# Designing a minibinder against dihydroneopterin aldolase

The target is dihydroneopterin aldolase from an Elusimicrobiota bacterium.

Target sequence: MDAINVIGIELWLKLGCTPAERAFPQRVELDVRLEGDWAAAGRWDDLARSVDYAAVTAGLRRLLEKKPRRLLETVAEDAARWVLKRTPARAVGIKARKRALPGIRFAEVEIYRAAAR

Starting binder sequence: MRQKAIDIIEKMKERLKDTKNLEGYNIVRNIIEFMEYVLNKDDSMTLKEKVELIQKADVGLEKIIKEYEEMAQ

Co-folded model of the target and the binder:
Amino acid sequence: MDAINVIGIELWLKLGCTPAERAFPQRVELDVRLEGDWAAAGRWDDLARSVDYAAVTAGLRRLLEKKPRRLLETVAEDAARWVLKRTPARAVGIKARKRALPGIRFAEVEIYRAAAR
Amino acid sequence: MRQKAIDIIEKMKERLKDTKNLEGYNIVRNIIEFMEYVLNKDDSMTLKEKVELIQKADVGLEKIIKEYEEMAQ
């Protein structure tokens, strides 16, 4: 399936299961894989049939920085839902990652969600 | 004012080295990374606002370190 990939979206999110973890934003990176019928956009040079990834990035930042969350999984679920609602993508892949404990560089959640028929 | 913020962040980094509890270490490191982002890369705040935020974070950092050190006991 043809995809548009927006890789390395940097966010500063209040995230974690305890109040101390959520007291200040922490760095979270997202990769967004937008699967869809992008061939027509490329064939006709038609932005309306494609995705404005600057708008996607801005929208996700507004959505995700709005409120604290406990789980990185929830960040990924909310991102996926937003993308499918706001873009013509037929499916979305989300990778969300944050700094992990010393000795582990990142903890990463990866999900895949298809648009409803 | 910027040098004051730099000095506070460096003080935070020195305190991180003494943090033994792994969860506390991770929280403190995340706070430091955010303060560096605020000082060096954020475009939405004035320098005065940045310094005030970093000063407030420094106070909160001491409380967090003490709390997690007690848990390690």

Every structure and outcome described here is a computed prediction, and none rests on a binding measurement.

## Round 1: G60V

G60, in the binder's third helix, has no side chain and makes no lasting contact with the target. With valine in its place, the design ranks better than the starting one, and G60V is carried forward.

V60 lies against the target's F24, a loop residue already met by the binder's I31, F34, M35 and A57. A small hydrophobic side chain probably fills spare room beside this ring. Elsewhere, the binder's L22 loses contact with the target's P102.

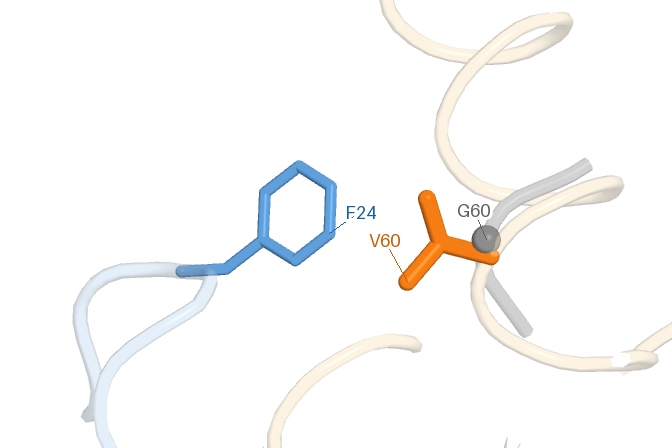
G60V beside the target's F24, with the old residue in gray, the new side chain in orange and the target in blue. Only one of the repeated predictions is pictured each time, with dashes for its possible hydrogen bonds; the text follows the consensus of the predictions, so the two can differ.

## Round 2: R29F

R29, in the binder's second helix, rests against the target's R99 despite their like charges, and hydrogen-bonds to the backbone of the target's A100. Phenylalanine leaves the ranking about unchanged and is not adopted.

F29 still touches R99 but cannot form the hydrogen bond. The binder's E33 also loses its salt bridge to R99, while gaining contact with the target's W12 and R27. Relief from charge repulsion may roughly offset the lost polar interactions.

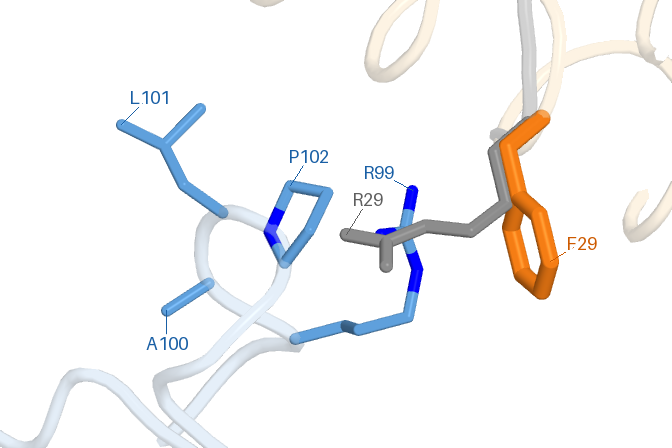
R29F with the target's R99, A100, L101 and P102.

## Round 3: Y37D

The binder's Y37, farther along the second helix, lies against W12 on a strand of the target. The predicted effect of aspartate here is strongly negative, so tyrosine stays.

The mutant cannot be placed reliably on the target, which leaves its contacts unknown. A short, charged side chain is probably a poor substitute for a ring against the broad face of tryptophan.

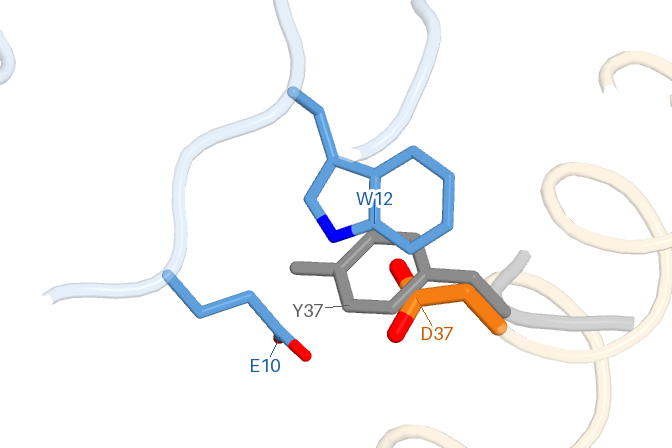
Y37D with the target's E10 and W12.

## Round 4: I27E and F34W

Both mutations fall in the binder's second helix. I27 contacts the target's helical residues A20 and E21, while F34 touches the target's W12, F24 and P25. Together they rank far worse than the best design so far, and both are discarded.

No dependable model of the complex emerges. Glutamate could bring a negative charge too near E21, and tryptophan could be too bulky for position 34, but the pairing hides how much either matters.

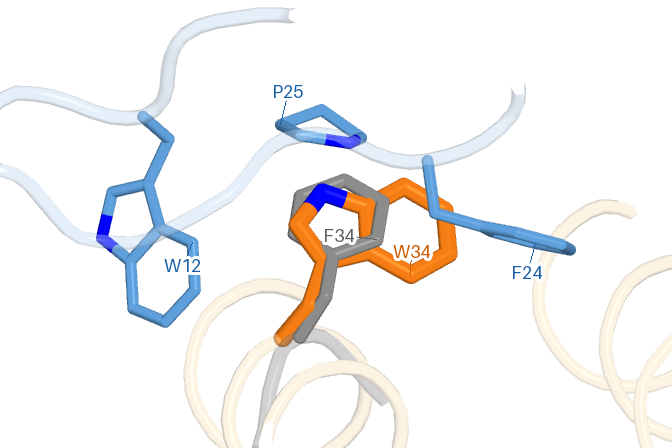
F34W, one of the two mutations, with the target's W12, F24 and P25.

## Round 5: I31L

The binder's I31 presses against the target's F24 from the second helix. The leucine variant is markedly inferior by the score and is dropped.

L31 still touches F24, so the contacts do not explain the loss. The two side chains are equal in size but branch at different carbons, which suggests that exact shape matters here.

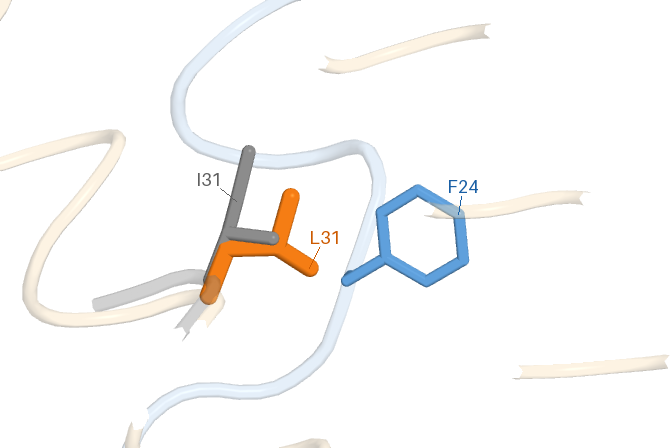
I31L with the target's F24.

## Round 6: N30F

N30, in the binder's second helix, lies against the target's strand residue Q26 and hydrogen-bonds to it. Phenylalanine has a large negative predicted effect, and asparagine is kept.

The model gives no trustworthy placement for this binder. A phenyl ring cannot replace the amide's hydrogen bond and needs more room, and either drawback could account for the result.

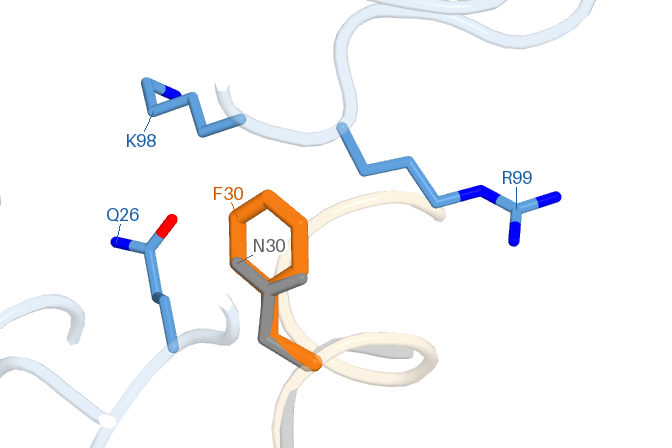
N30F with the target's Q26, K98 and R99.

## Round 7: F34I

The binder's F34, which spans the target's W12, F24 and P25, is mutated on its own to isoleucine. The design ranks far worse and is set aside.

Its position on the target is too uncertain for contacts to be read. Isoleucine is hydrophobic but shorter and not flat, so the likely inference is that this site needs the reach and shape of a ring.

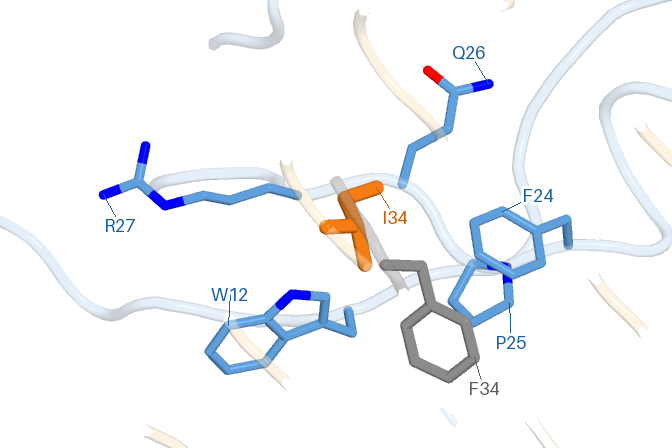
F34I with the target's W12, F24, P25, Q26 and R27.

## Round 8: Y37M and L53I

The binder's Y37 rests against the target's W12, and L53, in its third helix, only grazes the target's F24. The double mutant is far inferior by the score, so neither mutation is retained.

M37 still reaches W12, whereas I53 has no consistent contact with the target. Flexible methionine may cover tryptophan less well than a ring does, or isoleucine may disturb the third helix. The two effects cannot be separated.

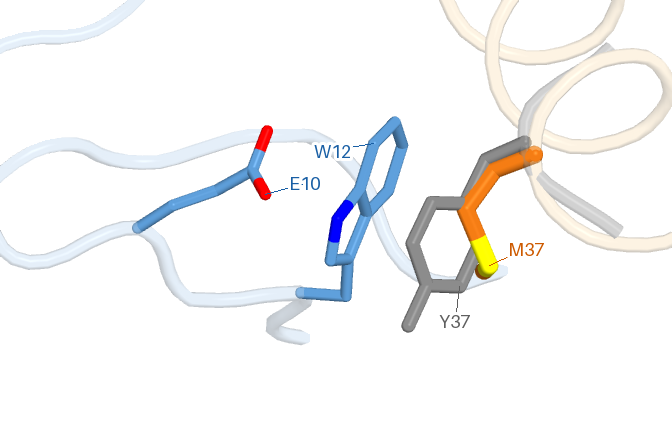
Y37M, one of the two mutations, with the target's E10 and W12.

## Round 9: K4E

K4, near the start of the binder's first helix, has no regular contact with the target. The predicted effect of glutamate is positive, and K4E joins G60V in the best design so far.

E4 does not touch the target either, although the binder's L22 regains its contact with the target's P102. The benefit is presumably indirect. A negative charge near a helix's N-terminus generally stabilizes it, but the contacts cannot confirm that explanation.

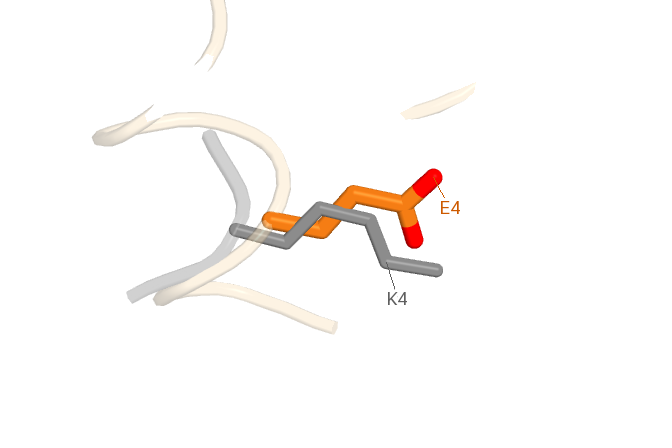
K4E, with no target residue close enough to be drawn.

## Round 10: Y68I

Y68, late in the binder's third helix, brushes the target's T18 and A20. With isoleucine the design ranks worse, and tyrosine remains.

I68 makes no lasting contact with the target. The longer tyrosine may provide useful cover at the edge of the interface, or help to support the binder's own fold.

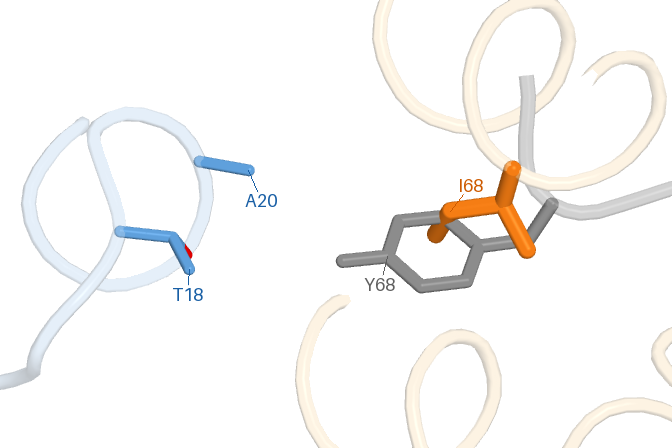
Y68I with the target's T18 and A20.

## Round 11: I64V

The binder's I64, also in the third helix, sits against the target's A20. Valine is about level with it by the score, and the best design so far stands.

One carbon shorter, V64 only skims A20. This contact apparently can loosen at little cost, in contrast to the sensitive fit of the binder's I31.

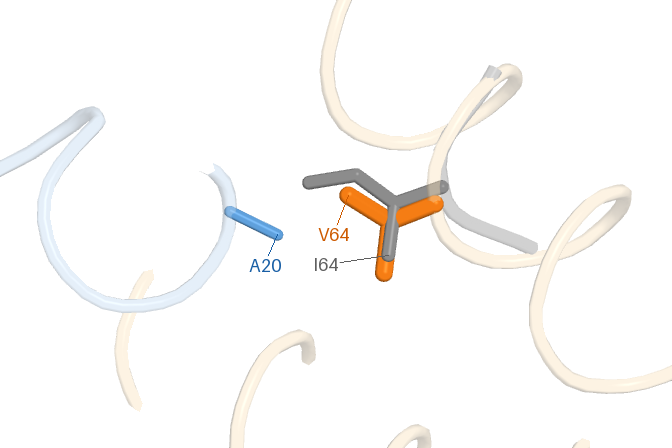
I64V with the target's A20.

## Round 12: V60W

The binder's V60, in contact with the target's F24 since round 1, becomes tryptophan. The predicted effect is strongly negative, and valine is retained.

W60 touches the target's A23 as well as F24, but the binder's I64 loses the target's A20. The large ring probably holds the third helix away from the surface. Taken with round 1, this suggests a space that valine fills and tryptophan overfills.

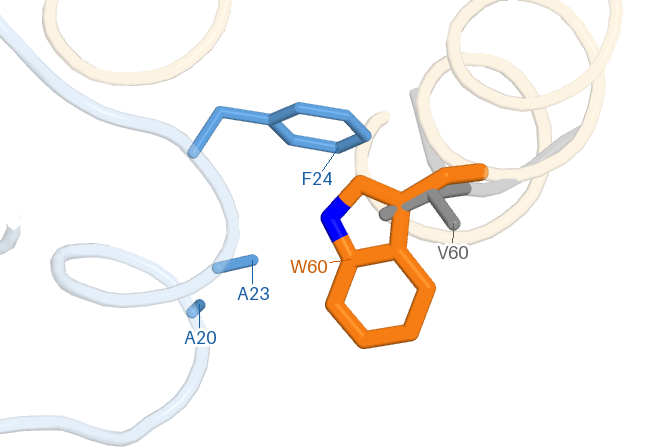
V60W with the target's A20, A23 and F24.

## Round 13: Y25I and A57V

Y25, in the binder's second helix, lies against the target's loop residue P102, and A57, in the third, touches the target's F24. The pair ranks far worse and is not carried forward.

Both new side chains keep those partners. However, the binder's M35 loses F24, while its E33 gains contact with the target's W12. Valine may crowd the group around F24, and isoleucine may fit proline less well than an aromatic ring does. Neither mutation can be singled out.

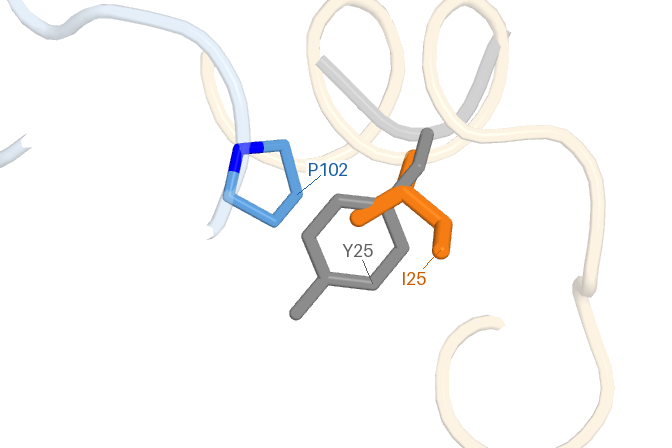
Y25I, one of the two mutations, with the target's P102.

## Round 14: N26A and F34Y

In the binder's second helix, N26 contacts the target's L101, and F34 meets the target's W12, F24 and P25. This combination is superior by the score, and both mutations enter the best design so far.

A26 lightly touches the target's A100, L101 and P102, and Y34 keeps all of phenylalanine's partners. The binder's E33 now lies against the target's R99 in addition to forming the salt bridge. Alanine favors helices and removes a polar group from beside a leucine, while tyrosine preserves the six-membered ring missing from the isoleucine variant. Either or both could supply the gain.

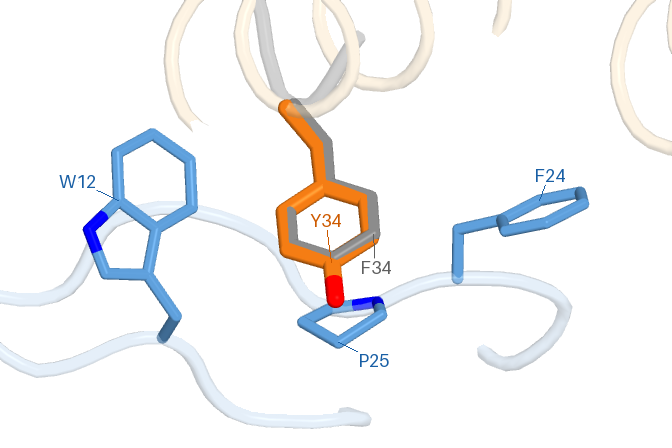
F34Y, one of the two mutations, with the target's W12, F24 and P25.

## Round 15: A57I

The binder's A57, whose methyl group touches the target's F24, is changed to isoleucine. The predicted effect is negative, so alanine stays.

I57 contacts F24, but the binder's M35 no longer does. The same contact disappears in round 13, which puts valine here. A branched side chain at position 57 thus seems to displace a neighbor from the ring.

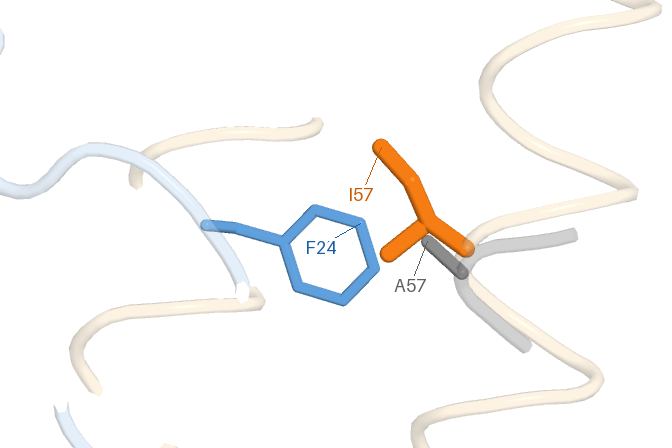
A57I with the target's F24.

## Round 16: Y37F

Phenylalanine replaces the binder's Y37, removing the hydroxyl from the ring that meets the target's W12. The design ranks about the same, and the mutation is not taken up.

F37 keeps the W12 contact. The hydroxyl appears dispensable, and comparison with aspartate points to the ring as the useful part.

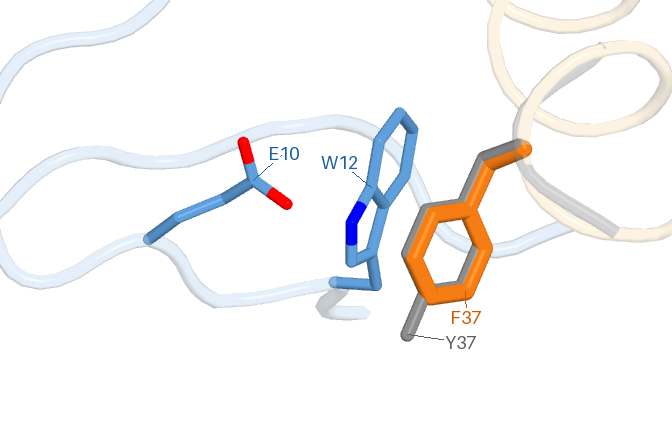
Y37F with the target's E10 and W12.

## Round 17: R29Y

The binder's R29, which touches the target's R99 and hydrogen-bonds to the backbone of A100, becomes tyrosine. The result is inferior by the score, and arginine is kept.

Y29 lies against R99 and hydrogen-bonds to it, but the bond to A100 is gone. The binder's E33 loses both its close contact and its salt bridge with R99, touching the target's W12 and R27 instead. Phenylalanine causes a similar rearrangement in round 2 with no net penalty, so these losses are not a full explanation. The hydroxyl may fit poorly, or the mutations adopted since then may make E33's original position more valuable.

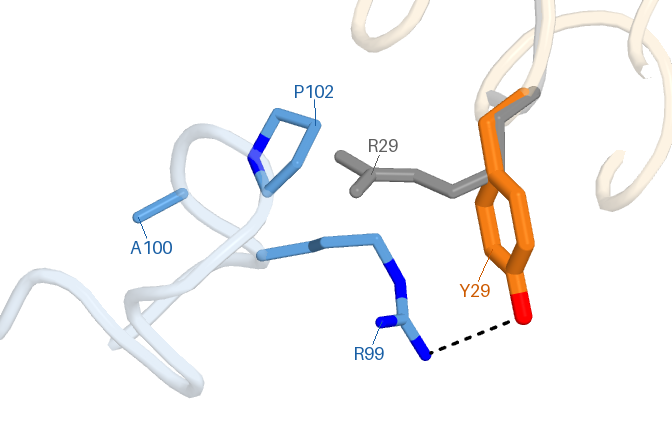
R29Y with the target's R99, A100 and P102.

## Round 18: Y37W

The binder's Y37, next to the target's W12, is enlarged to tryptophan. The predicted effect is essentially neutral, and tyrosine remains.

W37 also rests against W12. Since tyrosine, phenylalanine and tryptophan fare alike, this position seems to want an aromatic surface without being strict about its size.

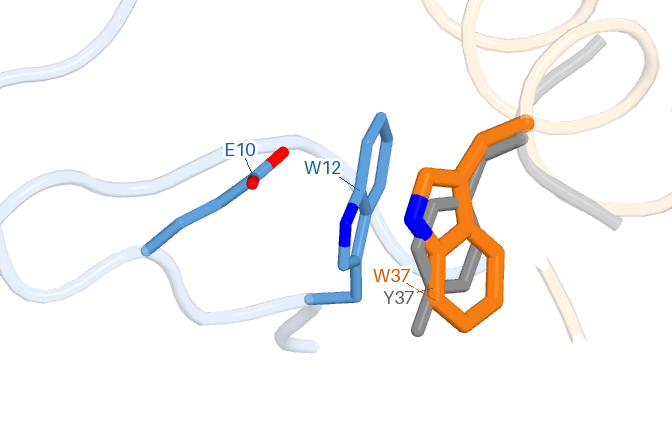
Y37W with the target's E10 and W12.

## The final design

The best design overall comes from round 14 and carries K4E, N26A, F34Y and G60V. It ranks far better than the starting binder, and its interface is predicted with confidence.

Final binder sequence: MRQEAIDIIEKMKERLKDTKNLEGYAIVRNIIEYMEYVLNKDDSMTLKEKVELIQKADVVLEKIIKEYEEMAQ

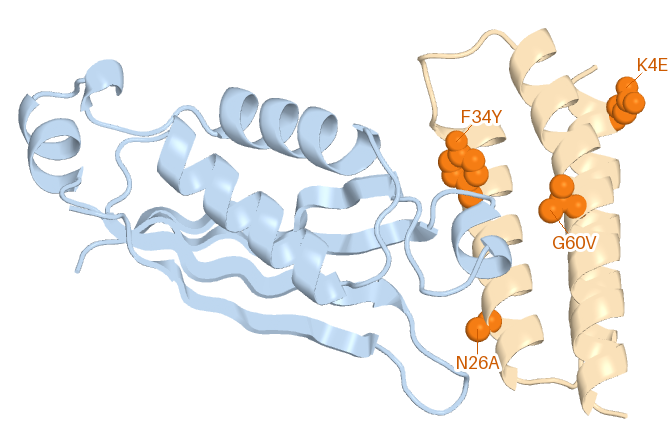
The whole final complex, with the target in pale blue, the binder in pale orange and the side chains that differ from the start as orange spheres.

## What this target wants from a binder

The predictions favor a closely fitted hydrophobic group around the target's F24, formed by the binder's I31, Y34, M35, A57 and V60. They prefer isoleucine to leucine at 31, alanine to isoleucine at 57, and valine to either glycine or tryptophan at 60. Position 34, which also meets the target's W12 and P25, does best with tyrosine or phenylalanine. At 37, any of the aromatic rings tried suits W12.

On the polar side, the modelled interface pairs the binder's N30 with the target's Q26, E33 with R99, and R29 with the backbone of A100. Neither aromatic replacement improves on R29, despite the like charge nearby. At the edges, the binder's L22 and Y25 cover the target's P102, while I27 and I64 meet the target's A20, with valine tolerated at 64. Tyrosine is preferred to isoleucine at 68, and glutamate to lysine at 4, away from the interface.

The predictions disfavor excess bulk around the target's F24, isoleucine in place of the ring at binder position 34, aspartate at 37 and phenylalanine at 30. Across these rounds, a side chain that fits the available space tends to fare better than one that merely reaches more of the target.